The target was a peptidase M23 domain-containing protein from Campylobacterales: MAPLEDFVVKRKFGNYIDPIYKIKIFNESVILSSNVPNAKVQNVLDGKVIYAKDTAVLEKVVIVENSYGIHTIYAHLSKIAPTIKVGEKIRKGYVIGRVEQDLTFEVTQKNYHIDPLELITVK

The starting binder was a nanobody (VHH): EVQLVESGGGVVQPGGSLRLSCAASGSISNAAKMAWYRQAPGKQRELVALISFFGFIRSADSVKGRFTISRVNAKDTVYLQMNSLRPEDTALYYCYMYRSRGGKPRNYWGQGTLVTVSS

Predicted starting complex, target first:
Amino acid sequence: MAPLEDFVVKRKFGNYIDPIYKIKIFNESVILSSNVPNAKVQNVLDGKVIYAKDTAVLEKVVIVENSYGIHTIYAHLSKIAPTIKVGEKIRKGYVIGRVEQDLTFEVTQKNYHIDPLELITVK
Amino acid sequence: EVQLVESGGGVVQPGGSLRLSCAASGSISNAAKMAWYRQAPGKQRELVALISFFGFIRSADSVKGRFTISRVNAKDTVYLQMNSLRPEDTALYYCYMYRSRGGKPRNYWGQGTLVTVSS
Repeated sequence: MAPLEDFVVKRKFGNYIDPIYKIKIFNESVILSSNVPNAKVQNVLDGKVIYAKDTAVLEKVVIVENSYGIHTIYAHLSKIAPTIKVGEKIRKGYVIGRVEQDLTFEVTQKNYHIDPLELITVK
Repeated sequence: EVQLVESGGGVVQPGGSLRLSCAASGSISNAAKMAWYRQAPGKQRELVALISFFGFIRSADSVKGRFTISRVNAKDTVYLQMNSLRPEDTALYYCYMYRSRGGKPRNYWGQGTLVTVSS
């Protein structure tokens, strides 16, 4: 399951060569760009909300603690859904919030960043 | 404008340890991530380790288990503890900070500190 219904991958996980400076930059997240404005963001894996705040750095952020030491991080949200509360268990497909266009999506396992597209491209 | 200044590089024998420090001239508490990159002669700059705003990490496979990144926001400082050093770890080590504020991404690089691992 993907966190957006209709999207393209704007920025991939892993090494990226900056075309101006020709320097490898490692991207620990993906940016998914919605083809629909003000799109709903949905939870990709059953878990418990452990963080739901507006931050100066990443705008609105929700973090879900999942099974097998996995965390899923939804950042640069324009809105957190009013039903999201820290400590609440939410199922796959539960609406987390909205983005204007771009969602920053991170996945970690045992606090180590892994490629988010491996989580959402394999059932 | 934030400046990053690395220190702690030097010459060390194989199996030795070094601790690199990166002092920022401004607050790192607003950084989306901090990282160490390295560049050996004739090679491209590569990620060594990163630490996100939330404290999640990633490191190169070649240093996993040997190198540990940490950040101390109260000191505006990032560290790289390097253990069990090998000759292939010889490189110029750069501190990196990424900020994304107001939709304007900013990349900050230090000037580097040299680590040489040799007998």

The site comprised target strand residues, including Ile25, Phe26, Tyr51 and Ile73, and loop residues, including Glu28, Val57, Leu58 and Asn111 to His113. The binder met it with CDR2, parts of CDR1 and CDR3, and its framework. Numbering is sequential along each chain rather than by an antibody scheme. All structures and binding effects were computed, not measured. Each design was made from, and compared with, the best so far, called the template.

## Design 1

Ile57→Phe was evaluated in CDR2, and this binder was predicted to bind far more strongly than the starting template. Both residues formed backbone hydrogen bonds with target Asn111 and His113 and lay against Tyr112, but phenylalanine also packed against Asn111. Its broad ring probably covered the loop more fully. This design became the template.

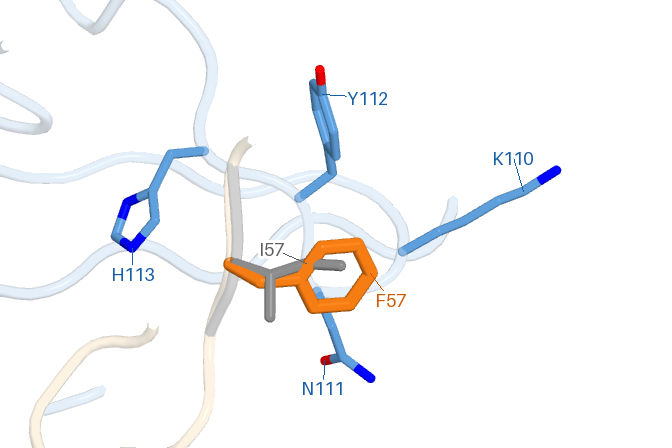
Ile57→Phe beside target Asn111, Tyr112 and His113, with the old side chain gray, the new one orange and target residues blue. These views use one predicted model apiece and draw its polar contacts as dashes; some don't hold up in repeat predictions, and the text doesn't count them.

## Design 2

For Phe54→His with Phe57→His, much weaker binding was computed. No reliable complex emerged. Binder Phe54 had occupied a hydrophobic patch formed by target Tyr51, Leu58, Val61 and Ile63, where a polar imidazole would be costly to bury, although either substitution could have been responsible.

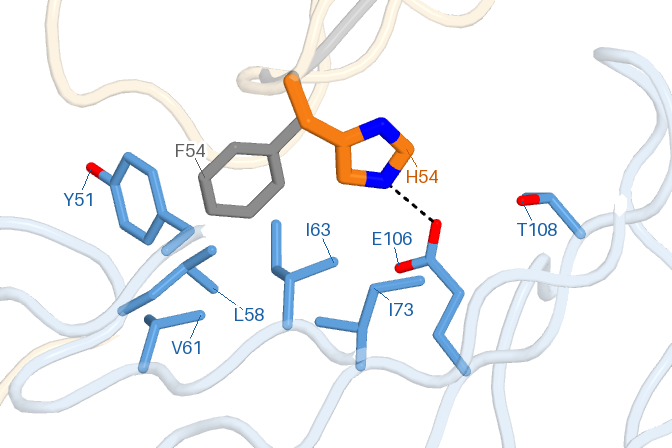
Phe54→His near target Tyr51, Leu58, Val61 and Ile63.

## Design 3

Leu50→Lys was made in CDR2 and Asn107→Leu in CDR3, and the predicted outcome was a steep decline in binding. The binder could not be placed with confidence. Leu50 had rested against target Phe26 and Glu28, whereas Asn107 only grazed Tyr21. Burying a charge beside Phe26 was a plausible, though unisolated, cause.

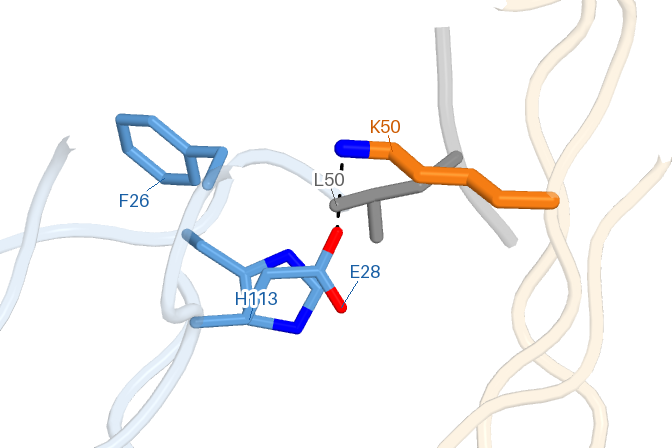
Leu50→Lys near target Phe26, Glu28 and His113.

## Design 4

With Leu50→Ile alone, the binder was predicted to hold the target more loosely. Isoleucine kept the contact with target Phe26 but not Glu28. Binder Lys33 lost its hydrogen bond to the Phe26 backbone and sat near the like charge of target Arg11, and binder Asn30 left target Val57. A new backbone hydrogen bond from binder Phe56 to His113 evidently did not compensate. Since the two isomers are similarly hydrophobic, shape seemed to matter.

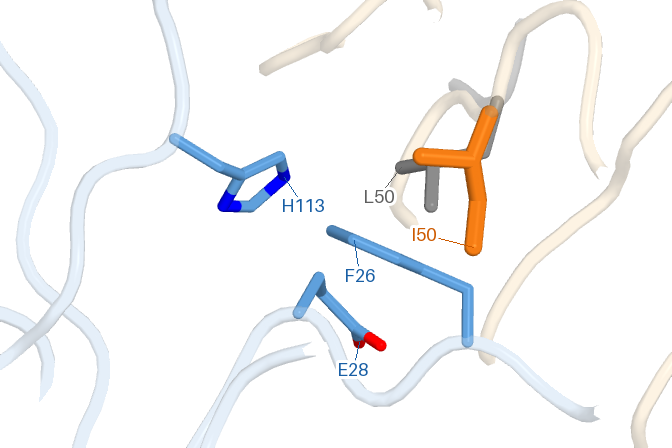
Leu50→Ile beside target Phe26, Glu28 and His113.

## Design 5

Phe53→Leu and Ser59→Arg were evaluated together in CDR2, giving a binder expected to bind more weakly than the template. Phe53 had packed against target Val57 and Leu58, but the smaller leucine made no lasting contact. Arg59 retained the backbone hydrogen bond to target Tyr112, so the missing ring was the likelier explanation.

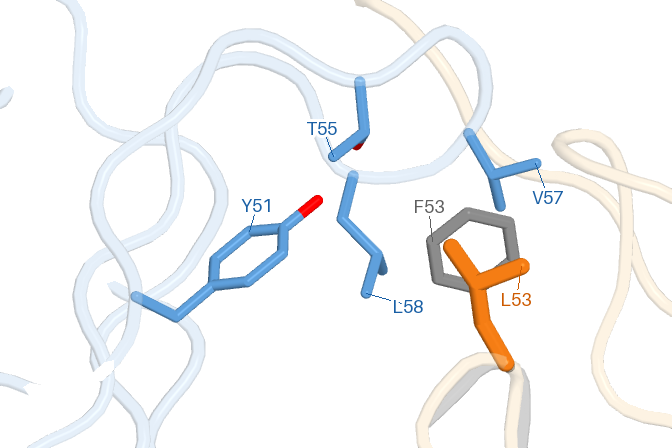
Phe53→Leu near target Thr55, Val57 and Leu58.

## Design 6

For Phe53→Tyr with Lys104→Thr, tighter binding was computed. Tyrosine preserved the packing against target Val57 and Leu58 and extended it to Thr55, a polar neighbour suited to a hydroxyl-bearing ring. Binder Ser52 also gained a hydrogen bond to target His113. Position 104, in CDR3, made no stable contact before or after, which pointed to tyrosine without proving its role. Both substitutions entered the template.

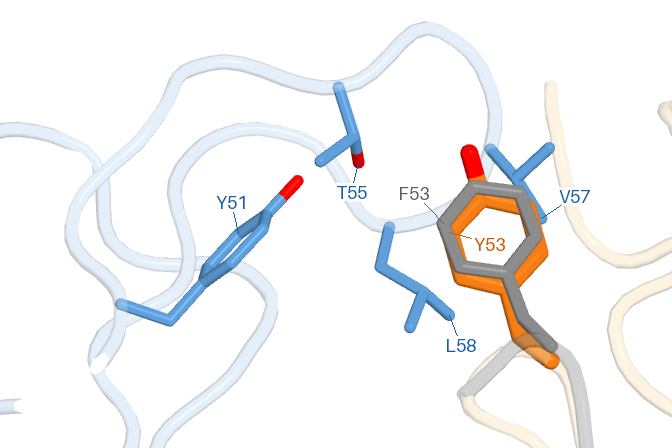
Phe53→Tyr beside target Thr55, Val57 and Leu58.

## Design 7

Leu50→Ser was combined with Tyr96→Val in CDR3, and predicted binding declined. Serine replaced packing against target Phe26 and Glu28 with a hydrogen bond to Glu28, while valine fell short of target Ile25, which Tyr96 had covered. The binder's Ser52 also lost its bond to His113, and Trp109 its contact with target Ile23. The new polar contact apparently could not offset these losses.

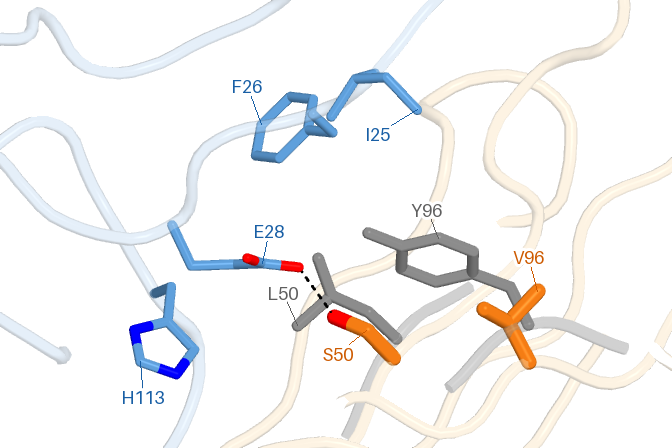
Leu50→Ser and Tyr96→Val near target Ile25, Phe26 and Glu28.

## Design 8

Once Phe57→Trp and Ser59→Lys were introduced, the modelled binder bound more loosely. Tryptophan made the same contacts as phenylalanine with target Asn111, Tyr112 and His113, and lysine kept the backbone bond to Tyr112. The contacts therefore did not explain the result.

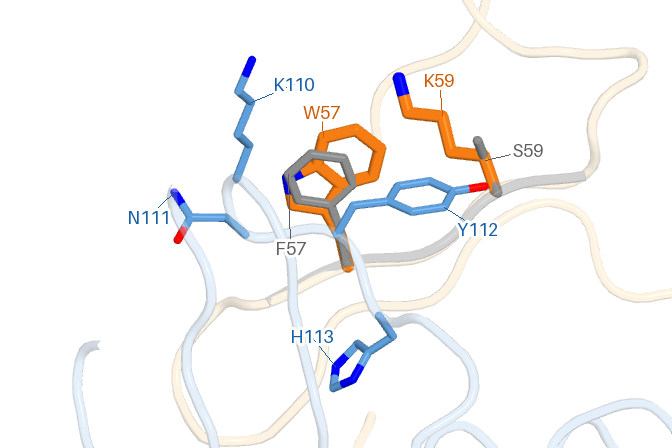
Phe57→Trp and Ser59→Lys beside target Asn111, Tyr112 and His113.

## Design 9

Leu50→Met with Phe54→Gly was evaluated, and this binder was predicted to bind far more weakly. Its placement was uncertain. Glycine would leave the hydrophobic patch around target Val61 and Ile63 uncovered and make CDR2 more flexible, while methionine might not reproduce leucine's fit against Phe26 and Glu28.

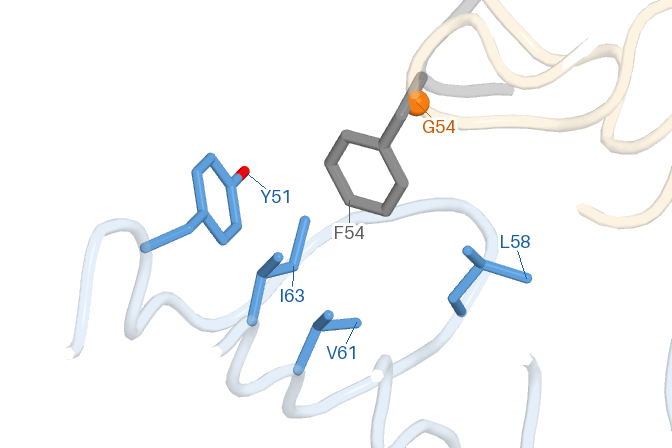
Phe54→Gly, laid onto the template's pose, near target Tyr51, Leu58, Val61 and Ile63.

## Design 10

For Arg58→Val in CDR2 with Pro105→Phe in CDR3, the computation gave tighter binding. Valine kept arginine's packing against target Phe26 and His113, but gave up Phe13, Tyr112 and a hydrogen bond to the His113 backbone. Binder Leu50 also lost contact with Phe26, and Ser59 its bond to Tyr112. Neither residue at 105 engaged the target steadily.

These contacts did not account for the gain. A compact side chain may have been cheaper to bury than a flexible, charged one, but the substitutions were not separated. Both were carried into the template.

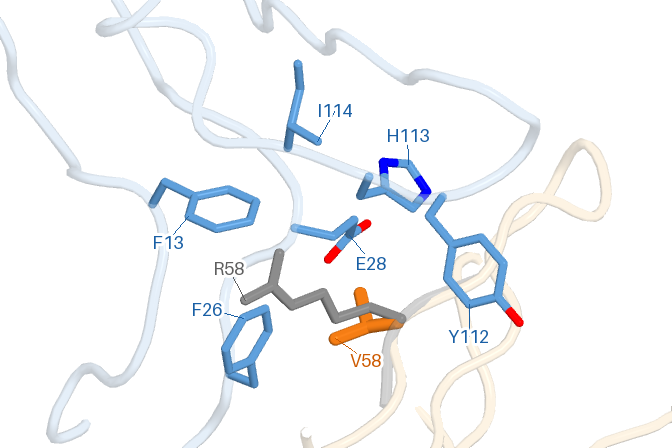
Arg58→Val near target Phe13, Phe26, Tyr112 and His113.

## Design 11

The single substitution Leu50→His was made, and the predicted outcome was a large decline. Histidine packed against target Glu28 as leucine had, but binder Lys33 lost its packing on that residue and Ser52 its hydrogen bond to His113. As with isoleucine, replacing leucine appeared to unsettle neighbouring contacts.

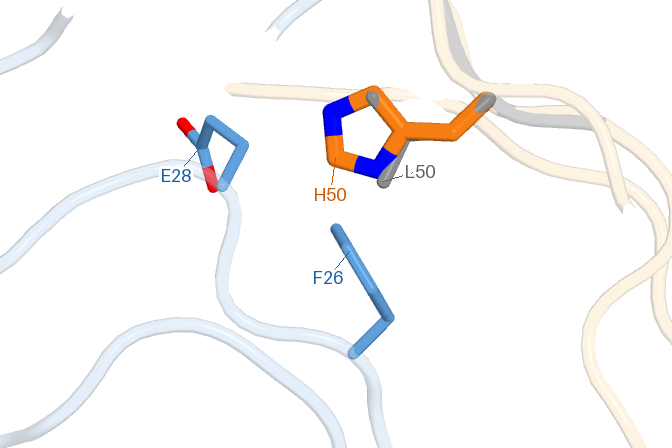
Leu50→His beside target Phe26 and Glu28.

## Design 12

With Ser100→Trp in CDR3, the binder was expected to bind about as before. Neither side chain touched the target consistently, so the added bulk presumably had nothing to pack against. The template kept serine.

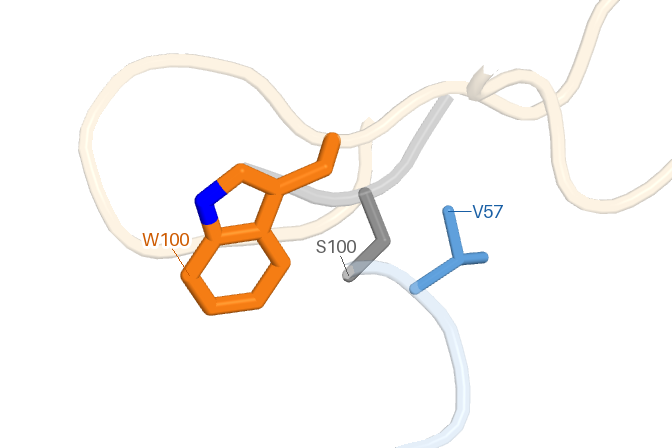
Ser100→Trp, with target Val57.

## Design 13

Ser52→Ala and Tyr96→Asn were evaluated together, and the binder was predicted to bind much more weakly. No dependable structure was obtained. Alanine lacked the hydroxyl that had bonded to target His113, and asparagine offered little nonpolar surface for target Ile25. Either loss could have contributed.

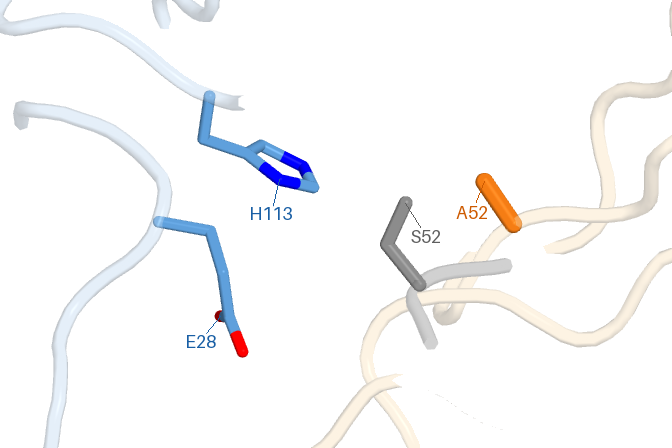
Ser52→Ala near target Glu28 and His113.

## Design 14

For Leu50→Phe with Phe56→Ile, far weaker binding was computed. The binder's position was unresolved. Phe56 had nestled among target His71, Ile73, Thr108, Asn111 and His113, a space isoleucine might not fill, while a ring at 50 may have crowded Glu28.

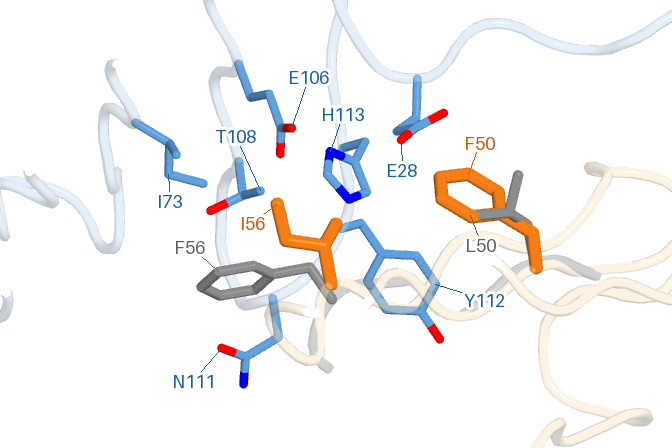
Phe56→Ile and Leu50→Phe, laid onto the template's pose, near target Glu28, Ile73, Thr108 and His113.

## Design 15

Asn30→Val in CDR1 accompanied Leu50→Val, and predicted binding fell sharply. No convincing complex formed in the model. Asn30 had only brushed target Val57. Valine at 50 branches near the backbone, like isoleucine, and may have fitted poorly against Glu28, though an effect of position 30 could not be excluded.

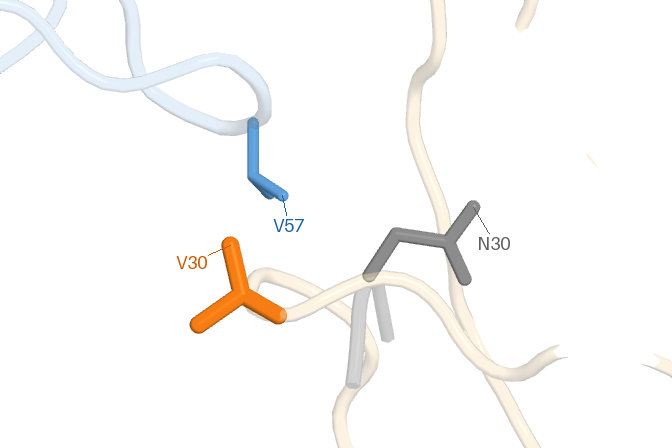
Asn30→Val, laid onto the template's pose, near target Val57.

## Design 16

Once Lys33→Thr in CDR1 and Ser100→Ala were introduced, the binder was predicted to bind far more loosely. It had no well-defined pose. Lys33 had formed a salt bridge with target Glu28 and a hydrogen bond to the Phe26 backbone, which short, neutral threonine was unlikely to reproduce. Position 100 had tolerated tryptophan, making the lysine the more probable cause.

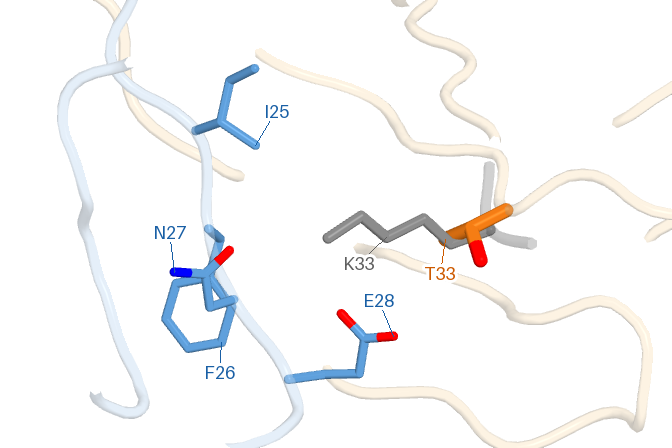
Lys33→Thr, laid onto the template's pose, near target Phe26 and Glu28.

## Design 17

Asn30→Ile with Ser59→Gly was evaluated, and this binder was predicted to bind much more weakly. The binder shifted on the target: residue 30 grazed target Glu59 instead of Val57, residue 59 lost its slight contact with Tyr112, and framework Lys64 also left Tyr112. Such marginal contacts explained little, so altered loop conformations were a possible cause.

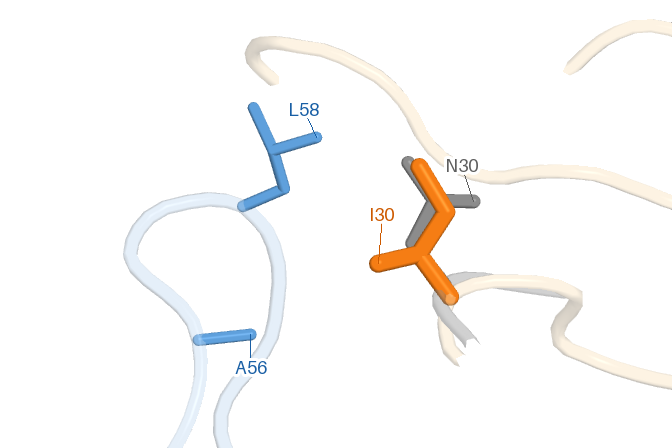
Asn30→Ile, with the old binder laid onto the new pose, near target Ala56 and Leu58.

## The resulting binder

The best overall was design 10, carrying Phe53→Tyr, Ile57→Phe, Arg58→Val, Lys104→Thr and Pro105→Phe. Its interface was modelled with confidence, and it was predicted to bind far more strongly than the starting nanobody.

Its sequence was: EVQLVESGGGVVQPGGSLRLSCAASGSISNAAKMAWYRQAPGKQRELVALISYFGFFVSADSVKGRFTISRVNAKDTVYLQMNSLRPEDTALYYCYMYRSRGGTFRNYWGQGTLVTVSS

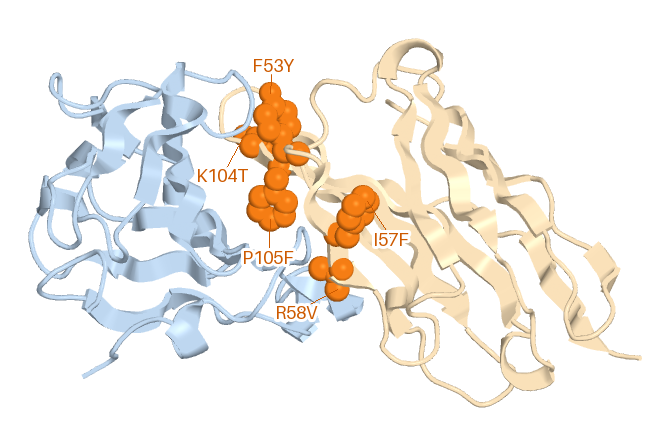
The whole final complex, with the target pale blue, the binder pale orange and side chains that differ from the start as orange spheres.

The predictions favored an aromatic CDR2. Binder Tyr53 covered target Thr55, Val57 and Leu58; Phe54 occupied the patch around Tyr51, Val61 and Ile63; Phe56 lay among His71, Ile73 and Thr108; and Phe57 rested on Tyr112 while its backbone paired with Asn111 and His113.

Around these rings, they favored a long, positive side chain at binder position 33 for target Glu28, leucine at 50, a small hydrogen-bonding residue at 52 for His113, compact valine at 58 against Phe26, and an aromatic at 96 over Ile25. The framework completed the interface, with Tyr37 and Leu47 at target Phe26, Gln44 at Lys24, Lys64 at Tyr112 and Trp109 at Ile23.

The predictions argued against replacing Leu50, even with its isomer, and added bulk at 100 brought nothing. They also disfavored shrinking the interface rings, removing the charge at 33, or altering Asn30 or Ser59, although those lessons came from paired substitutions and were less certain.